The target is the cell division protein ZapC from Aliidiomarina: MRAITPWFWQFDKEHGQLELHMGEVHFAIAYKRRLLQQNLPSKRAFSISDARVYQETADYLEEYSTLNVNEQLLAAIHVAAVSAFAKPAMPQSWYFKFGDIESWPPEYRACCLDSGLQLGEFLIIEQDDRSSLCLLLDEKMELSPAKELRRFDIIKVLNDRLLESNNHPFPKASDIHSLA

The starting binder is a nanobody, numbered sequentially along its chain: QVQLVESGGGSVQAGGSLRLSCAASGNLLFFLTWGWFRQAPGKEREGVAALNAMYGDTYYADSVKGRFTVSLDNAKNTVYLQMNSLKPEDTALYYCAASRRYEPLQRYLGSSNKYWGQGTQVTVSA

The predicted pose of the binder on its target:
């Protein structure tokens, strides 16, 4: 006998809203419908794959972010939702200044982007050799006078825009020497 | 900061029942695994019951199977341990624990957890 009803994702067609259901409560995932894949099932189990994405993300943010525990967990749920349901995005790199990092180390999921108006801290959700899908960790970030991101919004950028995060800085030459 | 607070302990005669509660602080807690542990005087802490929040699966130590039931109320961020047919051997300080990791529940009863309660005393007299 199960202690509670299993978790599941549900797409509320009436409100155009993705939801995570946890027993008799649910949580709304505030991504616009156009960001989500066309063939959303009305209901889908919260899978082992979703759980893995969630726990790996929460563990990383505990170590390498300034988010509190609730924000870490909310971020991890949003990453699981994006990984499961978001459709491919096109890069929108024109908002951001060029960085100077030639080869991004894949274990560093934290990064910064510089809009020229503001530096923002992001989490890399997905990455290939050319581009990264990034999720904003700050409460908000101004990209231009007409464009603002809010916490957990996603944006895809070419990798030549990525900057080192303040929360997970690359090791310095002196630090490498002192590591046994 | 997350805090786990146990309540519901007390004294009861053998054959009686108690219900322990463990409330988590904070508005939203997506812990994947919850557990109850106990420590009798002079003994090592042992796992009693575990629950997977995502799937509703439960696991119990052999010594408590059929007598104890673990459950979770997500709306209240509270896990419960219903203890029936209590025996003097059940006398212990009972702790709840929570984990952000998914683990097989048998293995979880031996794992190191980051979020622990302070404990609530259960005393069962003959």
């Amino acid at each position: 006998m199960r202690a509670i009803t299993p978790w599941f994702w549900q797409f509320d067609k009436e409100h155009g809203q993705l939801e995570l259901h946890m027993g008799e409560v649910h949580f709304a995932i505030a991504y616009k419908r156009r960001l989500l894949q066309q063939n959303l099932p009305s209901k889908r189990a919260f899978s082992i794959s979703d759980a893995r994405v969630y726990q790996e993300t929460a563990d990383y943010l505990e170590e390498y972010s300034t988010l509190n525990v609730n924000e870490q967990l909310l971020a991890a749920i949003h990453v699981a939702a994006v990984s499961a349901f978001a459709k491919p995005a096109m890069p929108q790199s024109w908002y951001f200044k060029f960085g100077d990092i030639e080869s991004w180390p894949p274990e560093y999921r934290a990064c910064c982007l510089d809009s020229g108006l503001q530096l923002g801290e992001f989490l890399i959700i997905e990455q290939d050799d050319r581009s990264s899908l990034c999720l904003l960790l700050d409460e908000k970030m101004e990209l231009s006078p007409a464009k603002e991101l809010r916490r957990f919004d996603i944006i895809k950028v070419l990798n030549d825009r990525l900057l080192e995060s303040n929360n997970h800085p690359f090791p310095k030459a002196s630090d490498i020497h002192s590591l046994a | 900061q997350v805090q786990l607070v146990e309540s519901g302990g007390g004294s009861v005669q053998a054959g009686g029942s108690l219900r322990l509660s463990c409330a988590a602080s904070g508005n939203l807690l997506f812990f994947l695994t919850w557990g109850w542990f106990r420590q009798a005087p002079g003994k090592e802490r042992e796992g009693v019951a575990a629950l997977n929040a995502m799937y509703g699966d439960t696991y119990y130590a052999d010594s408590v199977k059929g007598r104890f039931t673990v459950s979770l109320d997500n709306a209240k961020n509270t896990v419960y341990l219903q203890m029936n047919s209590l025996k003097p051997e059940d006398t212990a300080l009972y702790y709840c624990a929570a984990s952000r990791r998914y683990e097989p529940l048998q293995r979880y009863l031996g794992s190191s957890n980051k979020y622990w309660g302070q404990g609530t005393q259960v005393t069962v007299s003959a």

All structures and binding effects here are computed rather than measured, and may be mistaken.

What does Ala53Lys do in the binder's CDR2? Ala53 hydrogen-bonds through its backbone to ZapC's Trp7. The mutant is predicted to bind worse than the starting design, which remains the reference, our best so far. No reliable binding geometry emerges; perhaps a long, charged side chain fits poorly so close to the target.

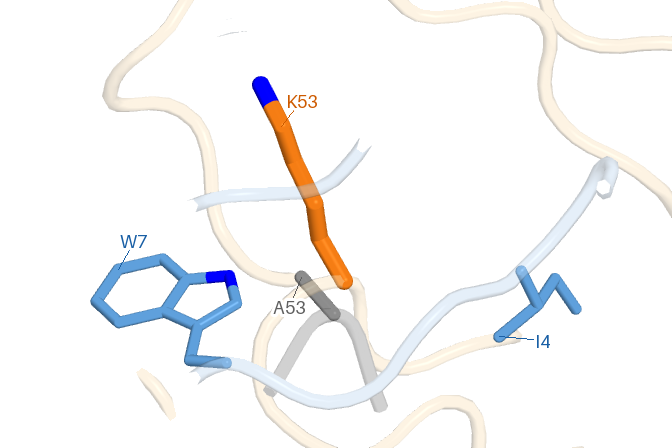
Ala53Lys near ZapC's Ile4 and Trp7, with the old side chain gray, the new one orange and target residues blue. These views use one predicted model apiece and draw its polar contacts as dashes; the text goes by what most predictions agree on, which may be fewer bonds.

How does Asp57Pro fare in the same loop? Asp57 only grazes the target's Arg2. The calculation disfavors the mutation and cannot place the binder with confidence. Proline restricts the backbone and removes a negative charge, and either could matter.

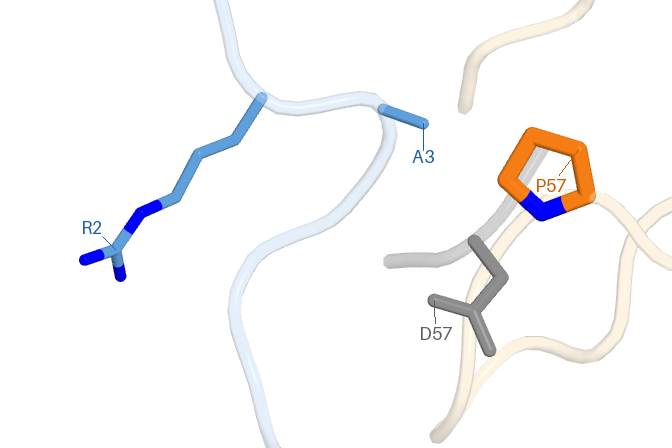
Asp57Pro with the target's Arg2 and Ala3.

What about Asn27Asp in CDR1? Asn27 brushes ZapC's Asn70. Predicted binding is about the same, so the reference stands. The backbones of Asp27 and binder Leu29 now hydrogen-bond to Asn70, but binder Lys114 loses its salt bridge to target Glu62, among other shifts. Gains and losses may cancel.

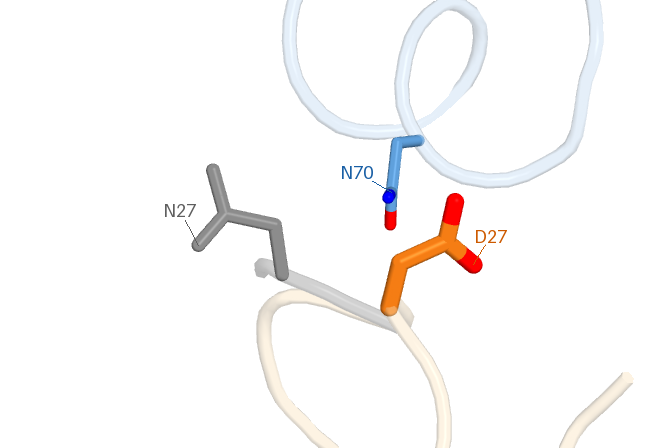
Asn27Asp beside ZapC's Asn70.

What happens when Asp57Pro is paired with Tyr102Arg? Asp57 lightly touches ZapC's Arg2, while Tyr102 in CDR3 rests on target Ile48 and makes a backbone hydrogen bond to Gln55. The pair is a poorer predicted binder, with an uncertain placement. Since the proline was unfavorable alone, this step says little about the arginine.

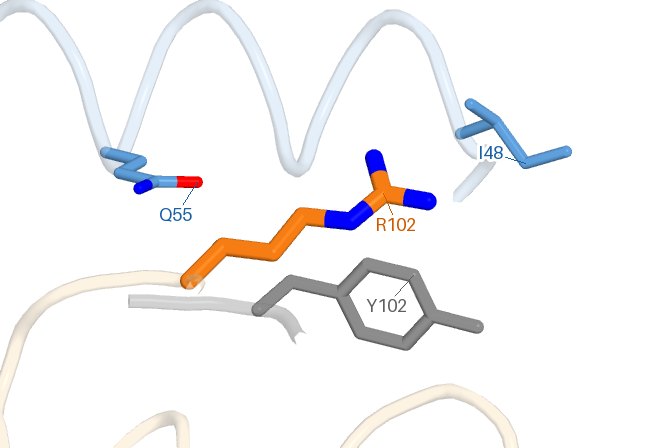
Tyr102Arg with target residues Ile48 and Gln55.

Where does Leu29Asp lead? This CDR1 leucine makes glancing contact with ZapC's Asn70 and Leu73. The predicted effect is negative, and the model finds no convincing complex. A carboxylate may be costly to shield from water beside this largely nonpolar surface.

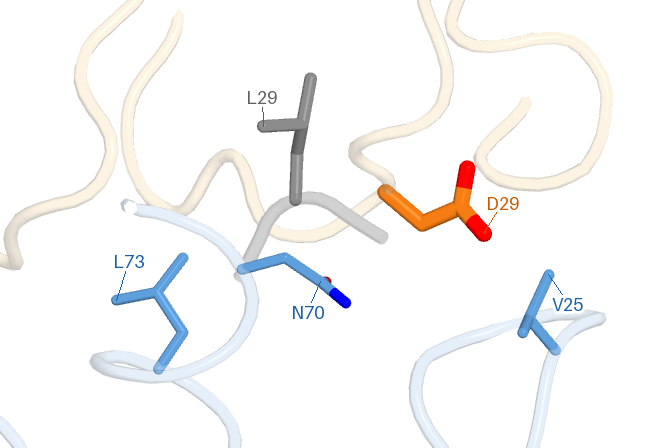
Leu29Asp near the target's Val25, Asn70 and Leu73.

How does the binder respond to Lys114Ala? Lys114, in CDR3, forms a salt bridge with target Glu62. Predicted binding is weaker, and no dependable arrangement is found. Losing a positive charge opposite an acidic helix is a plausible cause.

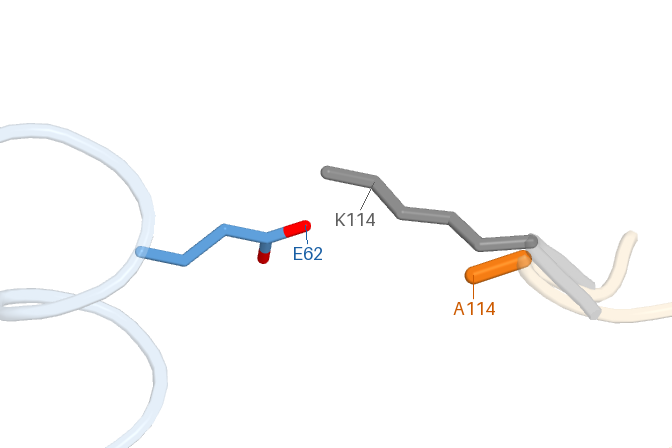
Lys114Ala and ZapC's Glu62, with the variant laid onto the earlier design's pose.

What do Gly26Asn and Arg101Asn do together? Gly26 in CDR1 has no lasting target contact, whereas Arg101 in CDR3 pairs with ZapC's Asp59. This variant is predicted to bind worse and cannot be positioned reliably. Asparagine cannot form that salt bridge, but replacing a flexible glycine may also contribute.

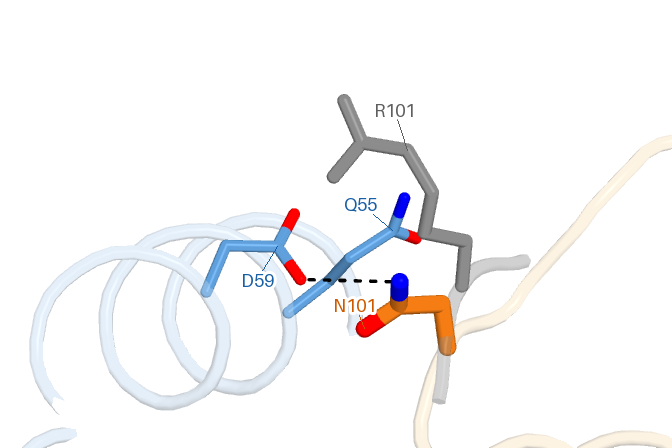
Arg101Asn with the target's Gln55 and Asp59.

What is the effect of Tyr55Phe in CDR2? Tyr55 lies against ZapC's Ile48 and hydrogen-bonds to the backbones of Phe46, Ser47 and Ile48, while its own backbone bonds to target Arg2. The mutant is predicted to bind far better and becomes the reference. Phe55 nestles against target Phe46, Ser47, Ile48 and Ala51, and binder Met54 gains contact with target Tyr54. The hydroxyl's bonds may not have repaid the cost of taking it out of water, and the bare ring seems to sit more snugly.

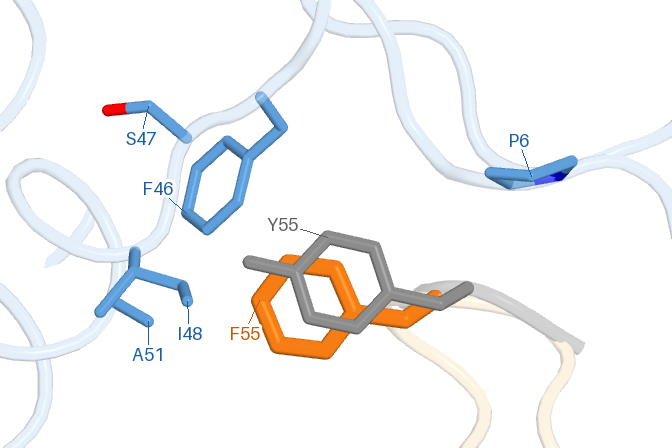
Tyr55Phe among ZapC's Pro6, Phe46, Ser47, Ile48 and Ala51.

What comes of Asp57Glu? In the new reference, Asp57 has no persistent contact with ZapC. The calculation favors the mutation, and it is carried forward. Glu57 makes no steady contact either, though binder Arg101 gains a salt bridge to target Glu62. The effect seems indirect, and the contacts do not show how it arises.

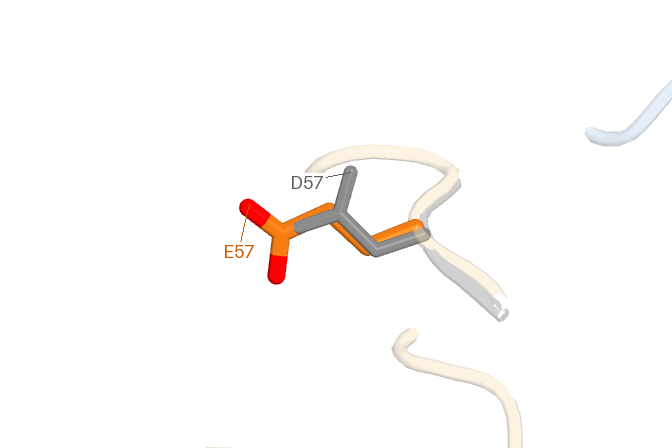
Asp57Glu, with no target residue close enough to draw.

How does Ala53Arg play out? Ala53 still makes its backbone hydrogen bond to ZapC's Trp7. Predicted binding is weaker. Arg53 keeps the bond and leans on Trp7, but binder Asn27 and Leu29 lose their hold on target Asn70. As with lysine, a long, charged side chain here may disturb how the whole binder sits.

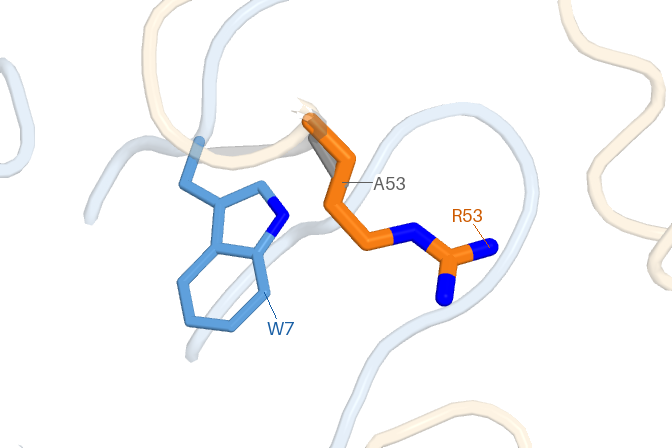
Arg53 replacing Ala53 next to the target's Trp7.

And Arg101Val? Arg101 lies against ZapC's Gln55 and forms salt bridges with Asp59 and Glu62. The predicted effect is strongly negative. Valine still touches Gln55 but cannot pair with either acid, which suggests that charge and reach are what this position supplies.

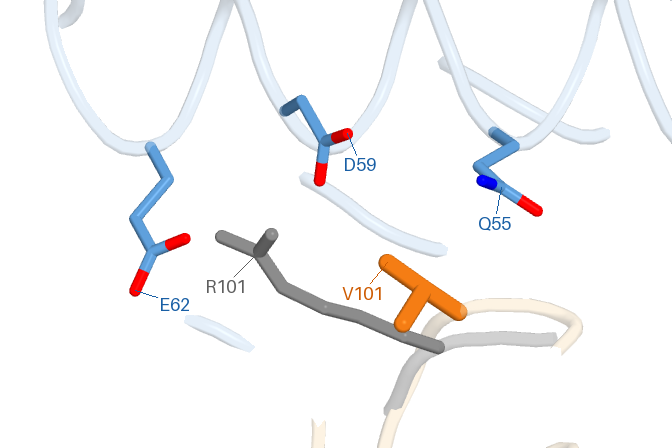
Arg101Val with ZapC's Gln55, Asp59 and Glu62.

What follows from Leu29Asn? Leu29 now sits against the target's Phe27, Asn70 and Leu74, with a backbone hydrogen bond to Asn70. The mutant is a much poorer predicted binder. Asn29 holds no stable contact, and binder Phe30 slips off target Trp7 and Tyr54. Together with the aspartate result, this points to a need for a hydrophobic side chain.

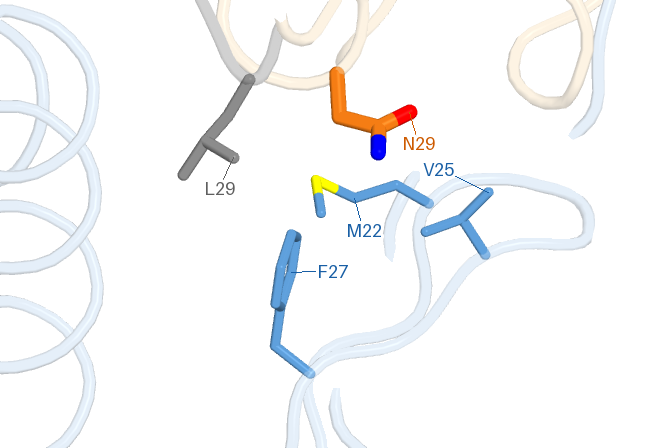
Leu29Asn near target Met22, Val25 and Phe27, with the old binder laid onto the new pose.

How do Phe30Tyr and Phe55Ser behave in combination? Phe30 in CDR1 is surrounded by ZapC's Trp7, Met22, Phe27, Tyr54, Leu73 and Ile77, while Phe55 covers target Phe46, Ser47, Ile48 and Ala51. The pair is predicted to bind far worse. Tyr30 shifts to target Val69 and Leu73, and Ser55 merely skims Pro6. Both mutations put a hydroxyl into a mostly nonpolar site, and serine also removes a ring, but their shares cannot be separated.

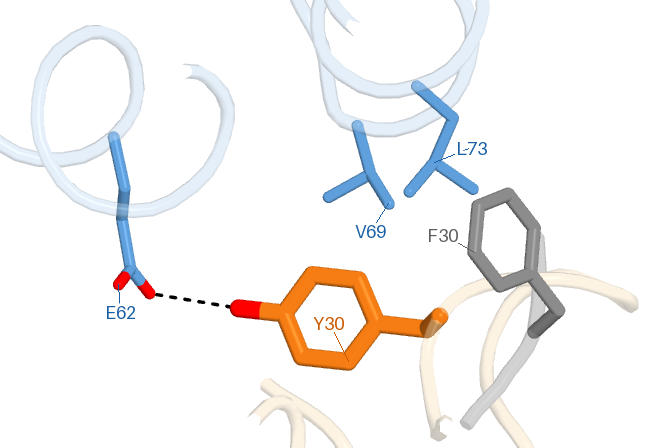
Phe30Tyr with the target's Glu62, Val69 and Leu73, the old binder laid onto the new pose.

What does Phe30Val do by itself? Phe30 fills the ZapC pocket lined by Trp7, Met22, Phe27, Tyr54, Leu73 and Ile77. The calculation strongly disfavors the change. Val30 reaches only Trp7 and Leu73, so being hydrophobic is apparently not enough: the side chain must also fill the space.

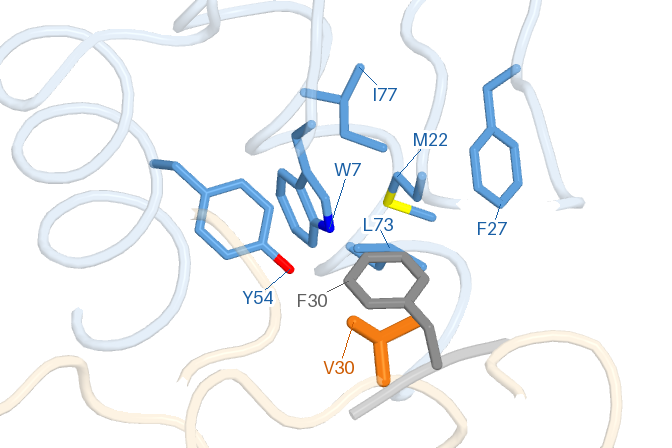
Phe30Val among target Trp7, Met22, Phe27, Tyr54, Leu73 and Ile77.

What about Leu32Tyr, also in CDR1? Leu32 rests against the target's Trp7 and Tyr54. Predicted binding is weaker. Tyr32 touches the same residues, but binder Phe30 loses target Tyr54 and binder Arg101 loses its salt bridge to Glu62. The larger ring probably crowds its neighbors.

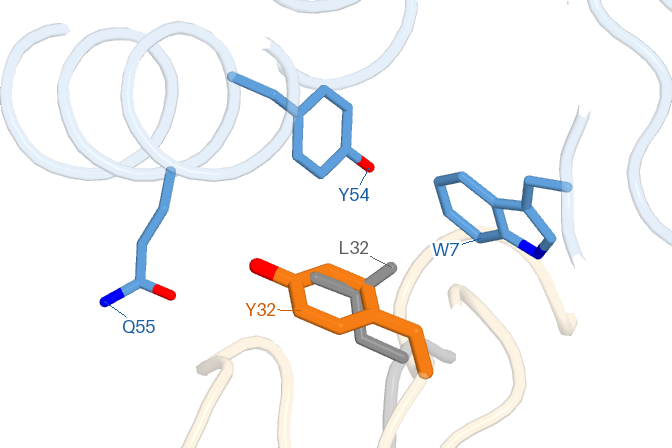
Leu32Tyr beside ZapC's Trp7, Tyr54 and Gln55.

How do Tyr102Met and Pro104Gln fare together in CDR3? Tyr102 hydrogen-bonds through its backbone to ZapC's Gln55, and Pro104 has no regular target contact. The variant is a better predicted binder and becomes the reference. Met102 keeps the bond and Gln104 likewise stays clear of the target, so the contacts explain little, and neither mutation can be credited alone.

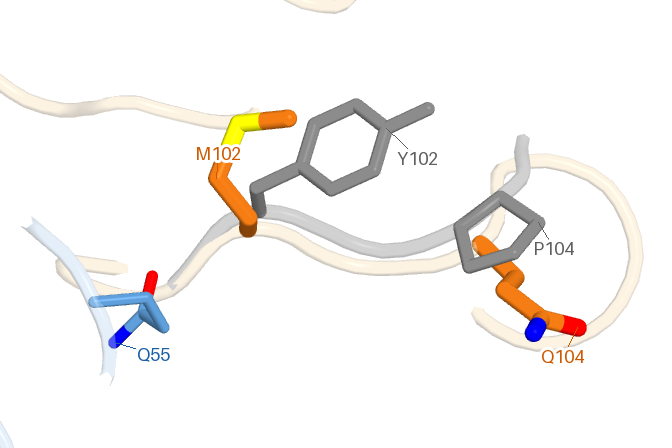
Tyr102Met and Pro104Gln, with the target's Gln55.

What happens with Leu32Val? Leu32 still contacts ZapC's Trp7 and Tyr54. The predicted effect is positive, and the mutation joins the reference. Val32 keeps both partners, while binder Leu28 gains contact with target Leu73 and framework Asn74 hydrogen-bonds to the backbone of target Met22. Given the tyrosine result, a compact side chain seems to let the surrounding residues settle closer.

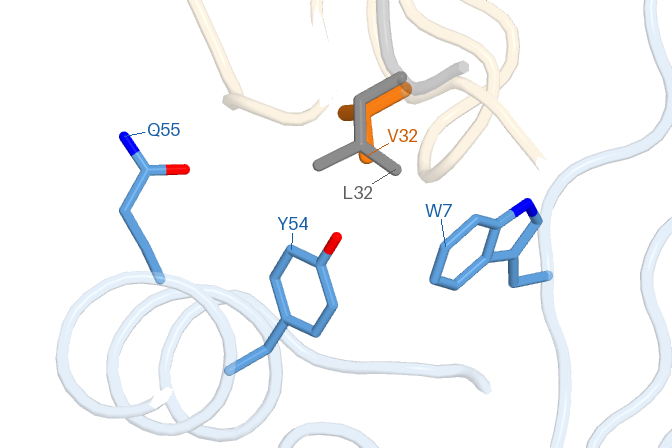
Leu32Val with target residues Trp7, Tyr54 and Gln55.

What does Met54Lys do in CDR2? Met54 makes a backbone-to-backbone hydrogen bond with ZapC's Trp7 and tucks against Trp7, Phe46, Ala51 and Tyr54. Predicted binding is far weaker, and no trustworthy complex is modelled. Lysine is similarly long and flexible, but would probably bury a charge among aromatic rings.

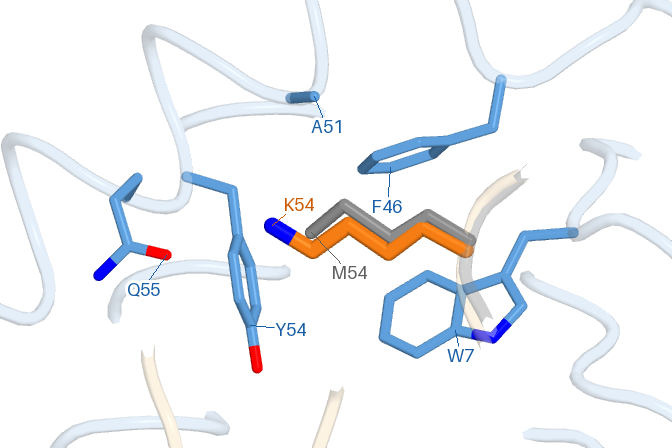
Met54Lys among ZapC's Trp7, Phe46, Ala51, Tyr54 and Gln55.

The best design overall carries Leu32Val, Tyr55Phe, Asp57Glu, Tyr102Met and Pro104Gln. It is predicted to bind far better than the start, and its interface is modelled with confidence.

Its sequence is: QVQLVESGGGSVQAGGSLRLSCAASGNLLFFVTWGWFRQAPGKEREGVAALNAMFGETYYADSVKGRFTVSLDNAKNTVYLQMNSLKPEDTALYYCAASRRMEQLQRYLGSSNKYWGQGTQVTVSA

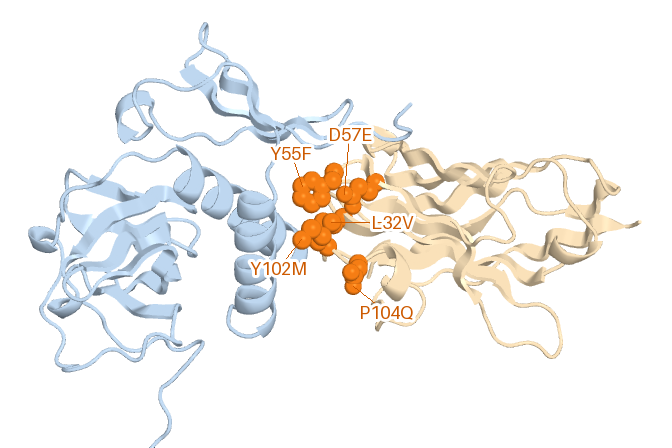
The final complex, with ZapC pale blue, the binder pale orange and side chains that differ from the start as orange spheres.

Against ZapC, the predictions favor well-fitted hydrophobic side chains in CDR1 and CDR2. Binder Phe30 fills the pocket around target Trp7, Met22, Phe27, Tyr54 and Leu73, with Leu29 alongside on Phe27 and Leu74. Binder Met54 and Phe55 cover the patch around target Phe46 and Ala51, where a plain ring at 55 is preferred to tyrosine. Small residues suit binder positions 32 and 53, both next to target Trp7.

In CDR3, the predictions favor positive charge facing ZapC's Asp59 and Glu62. Binder Arg101 and Arg100 supply it in the final design, and removing Lys114 was unfavorable in the starting one. The changes to avoid are polar or charged side chains at 29 and 54, a small one at 30, bulk at 32, long basic residues at 53, proline at 57 and loss of the charge at 101.